# Fitting a minibinder to a Kitasatospora VOC family protein

A loop proline, rigid and nonpolar, was the landmark of this site on a VOC family protein from an unclassified Kitasatospora. An 83-residue minibinder lay across it and a nearby target strand. The structures and outcomes described here were computed rather than measured, so they are plausible but untested.

Target sequence: MAILKTYARLWVDSLDEALPLLRTLTGAEPDLRLGFEAVELAAVGDFLVIAGTAGERARYAHATATVVVSDLDELRATLLAAGAVITTPETPAPTGRFLYARHADGAEIEYVEWTAELVRRIVRPAP

Starting binder: GREEVIALAAFFIKLAGERILDNYFEFFEGMDEEEQYEVMEEYLRNTLRALEESDDEEEKERIIANAGSMALFFLEAQAERSQ

Here is the predicted structure of the unmutated complex.
């Protein structure tokens, strides 16, 4: 099991208003941009921007990071053995599958296993 | 085959109904047609399994809305290519 990419989460009202600064700071265009539930998401450099009203993004606001892993099942087992609690069960998405977990120390993280296509396109291969 | 994926997409569009959001864009950038069908088949079949296993109605409503929205986006992308 490997961590392939880690995103710092940003919560904003408007994706279009937030992206210009992030493009300048990172020197990159978004790698991924899509809707999900009532929010819009964009991955730019190492930032994941979650755009919507405060009410629309509230269910995501307690997690500080999104971490892409090579094997979500192995990750889940490691987390549980370390005393973490699964706060959102494994859920399918077009990008793959995700869960949320709260670590024993209180940190809450979204863990994602991306499709092989997304790993190839966005994340450098991680043998 | 592809016909089965199209039928599954149509099923989710019908199931989602008015819950469909027109918020998917750019998702298929960089994928060839075969990859798009493979990603969609996996996603929609995993979604069926998740719905069968879930006892949380509010979560199921969100899953259905997302699946229908993505399925519509997928079918529109295929129709534009076939023009």
């Amino acid at each position: 099991m490997a961590i392939l990419k880690t995103y710092a989460r940003l919560w904003v009202d408007s994706l279009d208003e937030a992206l210009p600064l992030l493009r300048t700071l990172t020197g990159a265009e978004p790698d991924l941009r899509l809707g999900f539930e009532a929010v819009e998401l964009a991955a730019v450099g190492d930032f994941l921007v979650i755009a919507g009203t405060a009410g629309e993004r509230a269910r995501y606001a307690h997690a500080t990071a999104t971490v892409v892993v090579s094997d979500l099942d192995e990750l889940r087992a490691t987390l549980l053995a370390a005393g973490a609690v699964i706060t959102t069960p494994e859920t399918p998405a077009p990008t793959g599958r995700f869960l949320y977990a709260r670590h024993a120390d209180g940190a809450e993280i979204e863990y994602v296993e991306w499709t092989a296509e997304l790993v190839r396109r966005i994340v450098r291969p991680a043998p | 085959g592809r016909e089965e994926v199209i039928a599954l997409a149509a099923f989710f569009i019908k199931l989602a109904g008015e819950r469909i959001l027109d918020n998917y864009f750019e998702f298929f950038e960089g994928m060839d047609e075969e990859e798009q069908y493979e990603v969609m088949e996996e996603y929609l079949r995993n979604t069926l399994r998740a719905l069968e296993e879930s006892d949380d109605e509010e979560e199921k409503e969100r899953i259905i809305a997302n699946a229908g929205s993505m399925a519509l986006f997928f079918l529109e992308a295929q129709a534009e290519r076939s023009q």

That proline, target P94, met binder F27, Y43 and M70, while the binder's short strand, N23 to F25, ran alongside target R33 to G35. Each mutant was made from the incumbent, the best design up to that point.

## Mutant 1: E59R

Of the starting design and the E59R mutant, the better predicted binder was the mutant, by a wide margin. Binder E59 had formed a salt bridge with the target's own R59. The arginine instead lay against target P89 and hydrogen-bonded to T91 and the E90 backbone, while binder Y24 lost its packing with target L34. A long side chain donating hydrogen bonds to this loop was apparently worth more than the ion pair. E59R was carried forward.

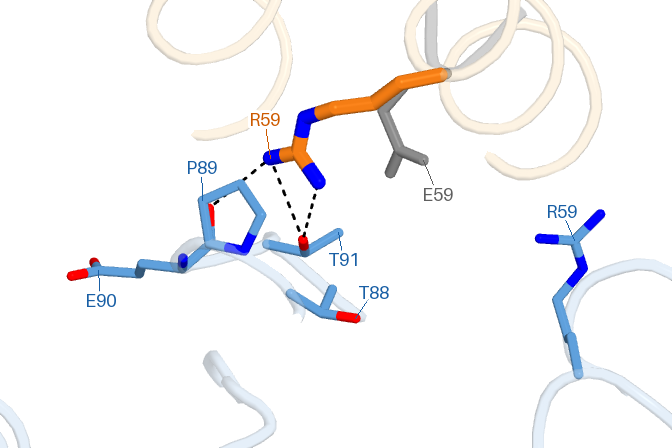
E59R, with the old side chain gray, the new one orange, and target R59, P89, E90 and T91 blue. Here and below, any dashes link polar atoms that lie close in one sampled model; the text goes by what most predictions agree on, which may be fewer bonds.

## Mutant 2: N23M+E42L+R62L+I63S

As a result of N23M+E42L+R62L+I63S, predicted affinity fell, and the incumbent stayed. Binder M23 touched target F36 but lacked asparagine's hydrogen bond to the target E37 backbone. Binder L62 gave up a salt bridge with that same glutamate, S63 no longer reached target T91, and L42 found no lasting partner. Binder R59 also lost its bond to target E90. Any of these losses could have contributed.

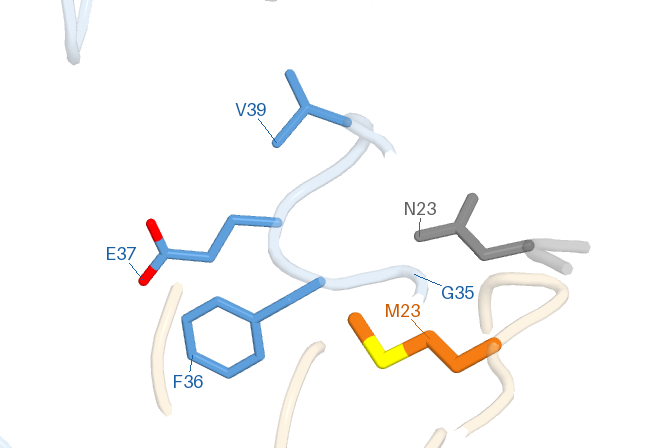
N23M beside target G35, F36 and E37.

## Mutant 3: E18P+F25Y

Against the incumbent, E18P+F25Y was predicted to leave binding about the same, and was not kept. Binder position 18 had no persistent target contact as either residue. Binder Y25 exchanged packing against target G35 for packing and a hydrogen bond with E40, seemingly an even trade.

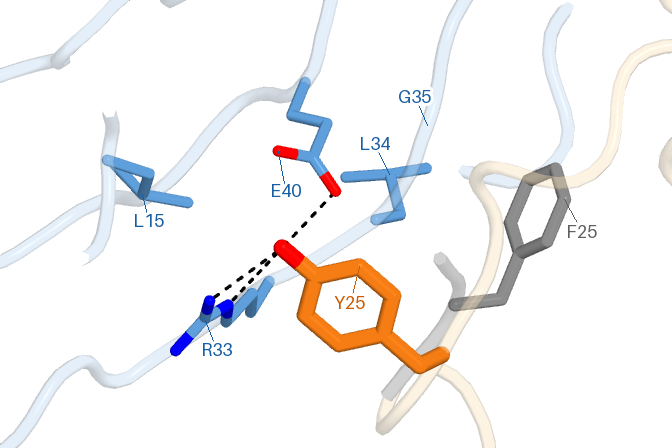
F25Y among target R33, L34, G35 and E40.

## Mutant 4: N23H+Y24F+Y43F+I63V

Between the incumbent and N23H+Y24F+Y43F+I63V, the incumbent was expected to bind better. Much survived: binder H23 and F24 kept their hydrogen bonds to the target backbone, and F43 still covered target P92 to P94. However, binder F24 no longer leaned on target R33, and the shorter V63 only grazed target T91. Thinner packing may explain the decline.

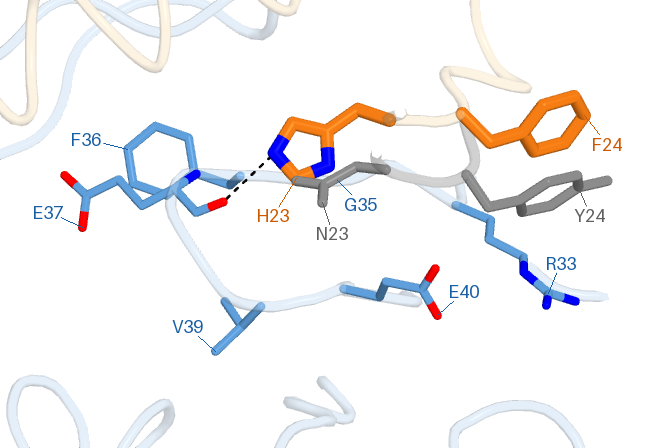
N23H+Y24F near target R33, G35, E37 and E40.

## Mutant 5: Y24M+F25Y+E26R+R59Y

With Y24M+F25Y+E26R+R59Y, modelled affinity dropped. Binder Y59 preserved the arginine's loop contacts, and Y25 stayed on target G35. But binder M24 lost the backbone pairing with that glycine, and E26R turned a salt bridge with target R33 into a meeting of positive charges. The bridge from binder E35 to target R120 went too. Disruption along the strand was a plausible cause, though not isolated.

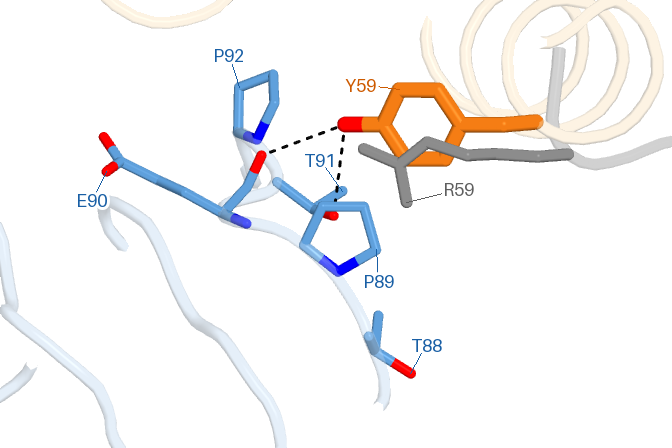
R59Y beside target P89, E90 and T91.

## Mutant 6: E29L+R59V+R62W+M70D

Relative to the incumbent, E29L+R59V+R62W+M70D was predicted to give a poorer binder. Binder W62 spread over target F36, E37, T91 and F98, while L29 made no stable contact. Binder V59 still touched target P89 but could not supply arginine's hydrogen bonds, and D70 put a charge against nonpolar target P94. Binder N23 and N66 both released the target E37 backbone. These costs presumably outweighed the tryptophan's added surface.

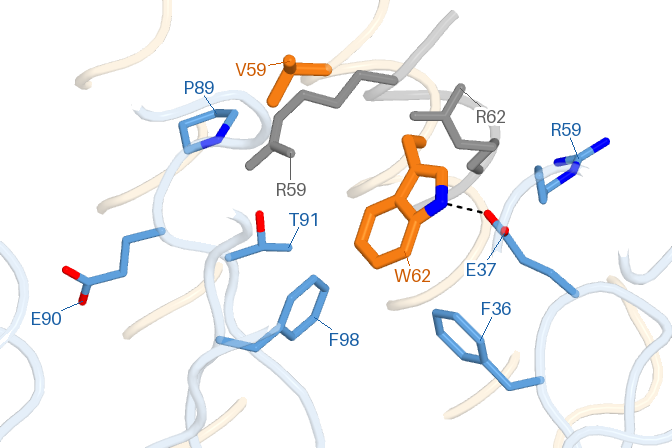
R62W+R59V with target F36, E37, P89, T91 and F98.

## Mutant 7: Y43L+N46A+T47H+E58T

Of the incumbent and Y43L+N46A+T47H+E58T, the incumbent was by far the better computed binder. The binder shifted on the target: L43 met target F36 and P94, where tyrosine had spanned P92 to P94. Binder positions 46 and 47 left the edge of target P92 for the vicinity of E37, while position 58 remained unengaged. This helix had probably lost its seating on the proline loop.

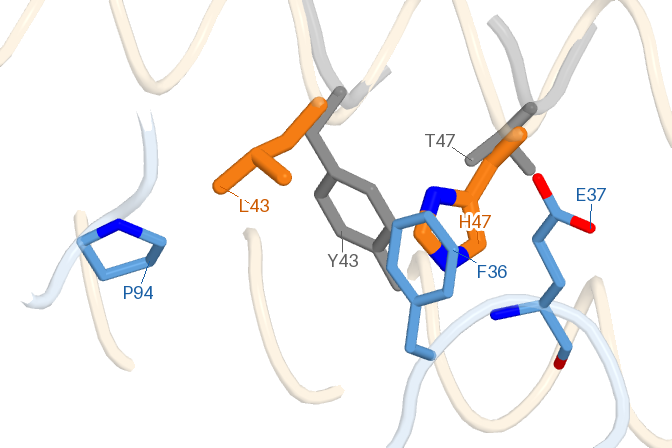
Y43L+T47H with target F36, E37 and P94, the old binder overlaid on the new pose.

## Mutant 8: N46D

N46D alone caused a large loss of predicted affinity, and the binder could no longer be placed reliably. Binder N46 had only brushed target P92, so its contacts did not explain so large an effect.

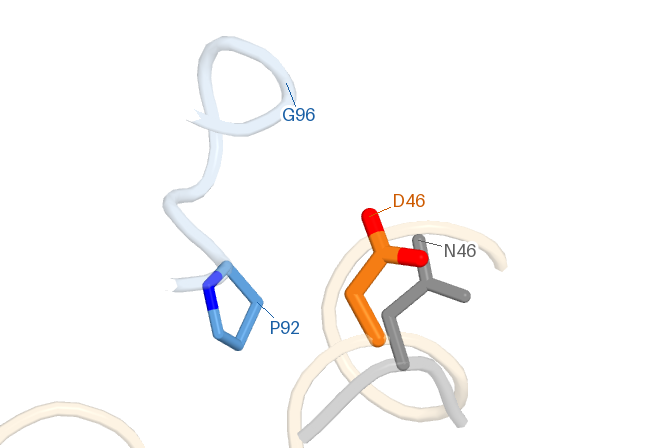
N46D near target P92 and G96, overlaid on the earlier design's pose.

## Mutant 9: F25Y

Against the incumbent, F25Y by itself was predicted to leave binding essentially unchanged, and was not retained. The binder's ring left target G35, this time hydrogen-bonding to R33 rather than E40. A hydroxyl that switches partners between models is probably not anchoring much.

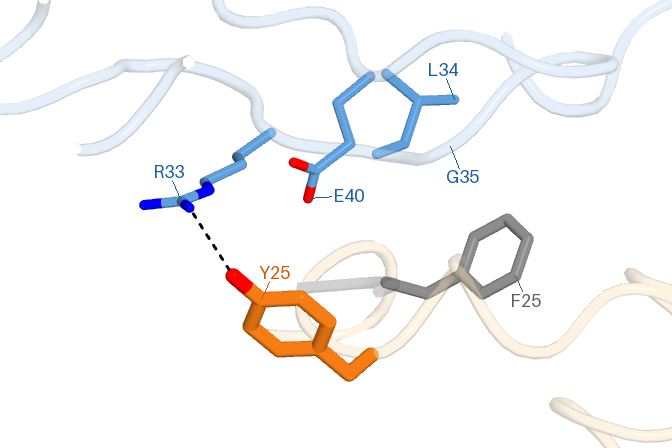
F25Y with target R33, L34, G35 and E40.

## Mutant 10: E42Q+M70A

Neither the incumbent nor E42Q+M70A emerged as the better predicted binder, so the incumbent stood. Binder Q42 skimmed target T115, as glutamate had. Binder A70 surrendered most of methionine's contact with target P94, while N23 gained packing against target G35. The methionine therefore seemed dispensable.

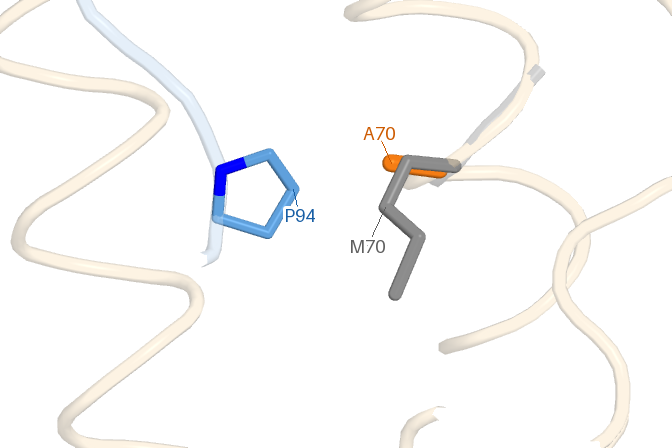
M70A opposite target P94.

## Mutant 11: I63L+M70Q

Through I63L+M70Q, computed affinity was neither appreciably gained nor lost, and the pair was set aside. Binder position 63 moved from target T91 to P92. Binder Q70 kept contact with target P94 and added a hydrogen bond to the G35 backbone, and binder L21 reached target A38. Extra contacts did not guarantee improvement.

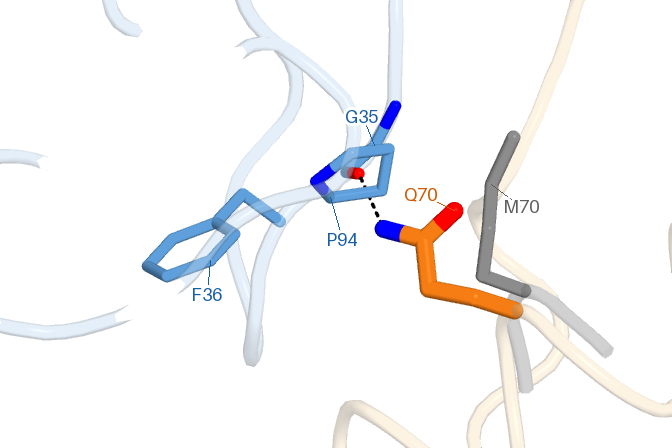
M70Q with target G35, F36 and P94.

## Mutant 12: Y24I+F25Q+E42L+Y43F

Compared with the incumbent, Y24I+F25Q+E42L+Y43F was predicted to make a far poorer binder. No trustworthy arrangement of the complex emerged, so new contacts could not be read. The binder's strand had lost the aromatic rings that lay against target R33 and G35, a possible cause that could not be separated from the helix substitutions.

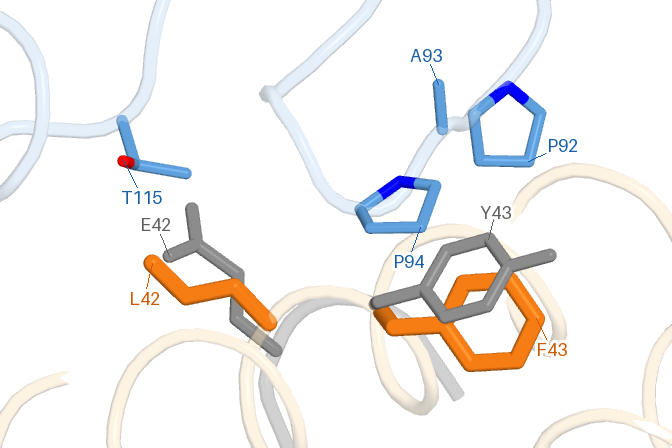
Y43F+E42L near target P92, A93, P94 and T115, overlaid on the earlier design's pose.

## Mutant 13: Y24D

Of the incumbent and Y24D, neither was expected to bind clearly better, and tyrosine stayed. Binder D24 lost the packing with target R33 and the backbone pairing with G35, and sat near the like charge of target E40. The contacts did not explain why this was tolerated.

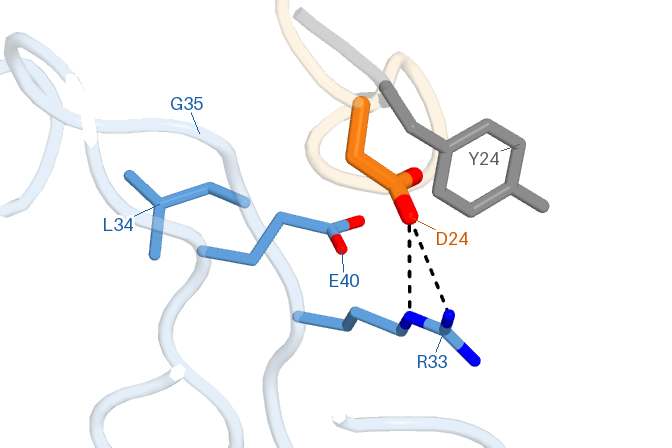
Y24D beside target R33, G35 and E40.

## Mutant 14: F25Y+M31L+V39I+N66Q

As a result of F25Y+M31L+V39I+N66Q, predicted affinity rose, and this mutant became the incumbent. Binder Y25 moved from target G35 onto L34 and P94. Binder position 31 switched from target E117 to R121, while the larger I39 settled against target E117. Binder Q66 kept asparagine's contacts with target F36 and E37, and binder Y24 gained packing with target L34 and a hydrogen bond to R33. Snugger packing was a likely reason. Since F25Y alone had been neutral, the gain presumably needed at least one of its companions.

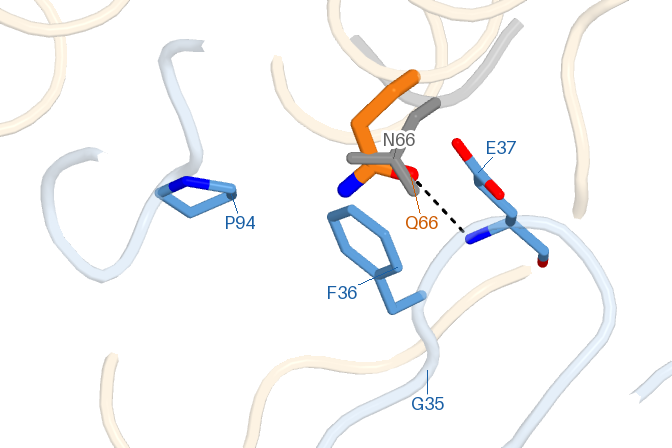
N66Q with target G35, F36, E37 and P94.

## Mutant 15: N46L

Against the new incumbent, N46L was predicted to leave a much poorer binder. Binder N46 had by now rested against target P92, and with leucine there was no dependable placement. Both a charged and a hydrophobic replacement had fared badly, suggesting a need for asparagine's small, neutral amide, although no target contact showed why.

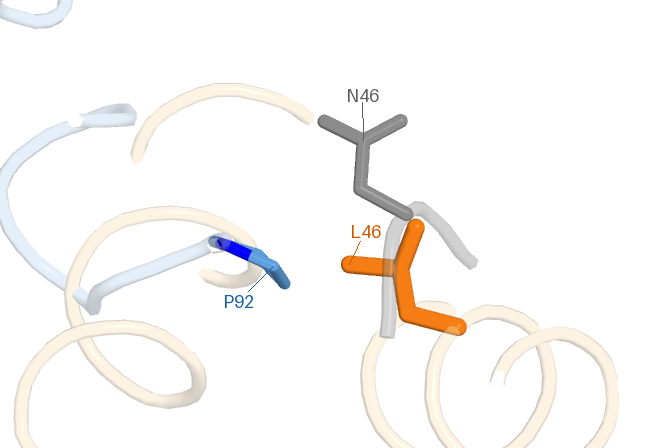
N46L beside target P92, overlaid on the earlier design's pose.

## Mutant 16: G30E+L31V

Of the incumbent and G30E+L31V, the better predicted binder was the mutant, which was kept. Binder position 30 had no steady partner before or after, while V31 moved from target R121 to E117. Binder N23 transferred its hydrogen bond from the target E37 backbone to that of G35. Binder Y24 and Y25 gained packing with target G35 and L32, respectively, although Y24 lost its hydrogen bond to target R33 and binder F27 left target L34. The pair may have acted indirectly, by adjusting how the strand lay.

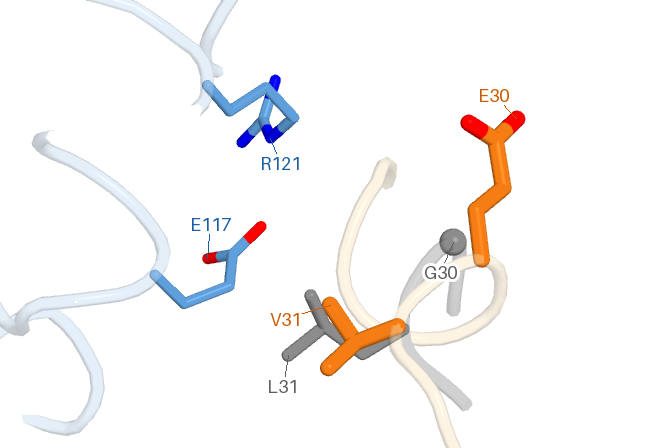
L31V+G30E with target E117 and R121.

## What this target wants from a binder

Mutant 16 was the best design overall, predicted to bind far better than the start. It carried F25Y+G30E+M31V+V39I+E59R+N66Q.

Final binder: GREEVIALAAFFIKLAGERILDNYYEFFEEVDEEEQYEIMEEYLRNTLRALEESDDEERKERIIAQAGSMALFFLEAQAERSQ

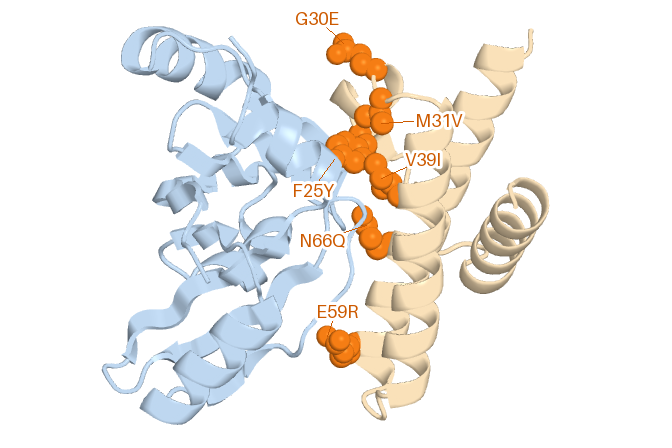
The whole final complex, with the target pale blue, the binder pale orange, and side chains that differ from the start as orange spheres.

At the target's P89 to P94 loop, the predictions favored a long hydrogen-bond donor, arginine, at binder position 59 and asparagine at 46, both supported by single substitutions. The best design also kept an aromatic ring at binder position 43 and an aliphatic side chain at 63, whereas position 70 accepted alanine or glutamine.

Along target R33 to E37, they favored backbone pairing, accompanied by binder tyrosines at 24 and 25 and amides at 23 and 66, although position 24 tolerated aspartate. Charges were complementary: binder E26, E35 and R62 faced target R33, R120 and E37, respectively. Branched aliphatic residues at binder positions 31 and 39 covered target E117.

The predictions argued most clearly against aspartate or leucine at binder position 46. Less certainly, because the substitutions came in groups, they disfavored a positive charge at 26, a negative charge at 70, hydrophobic replacements at 62, smaller side chains at 43 or 63, and removing both strand aromatics at once.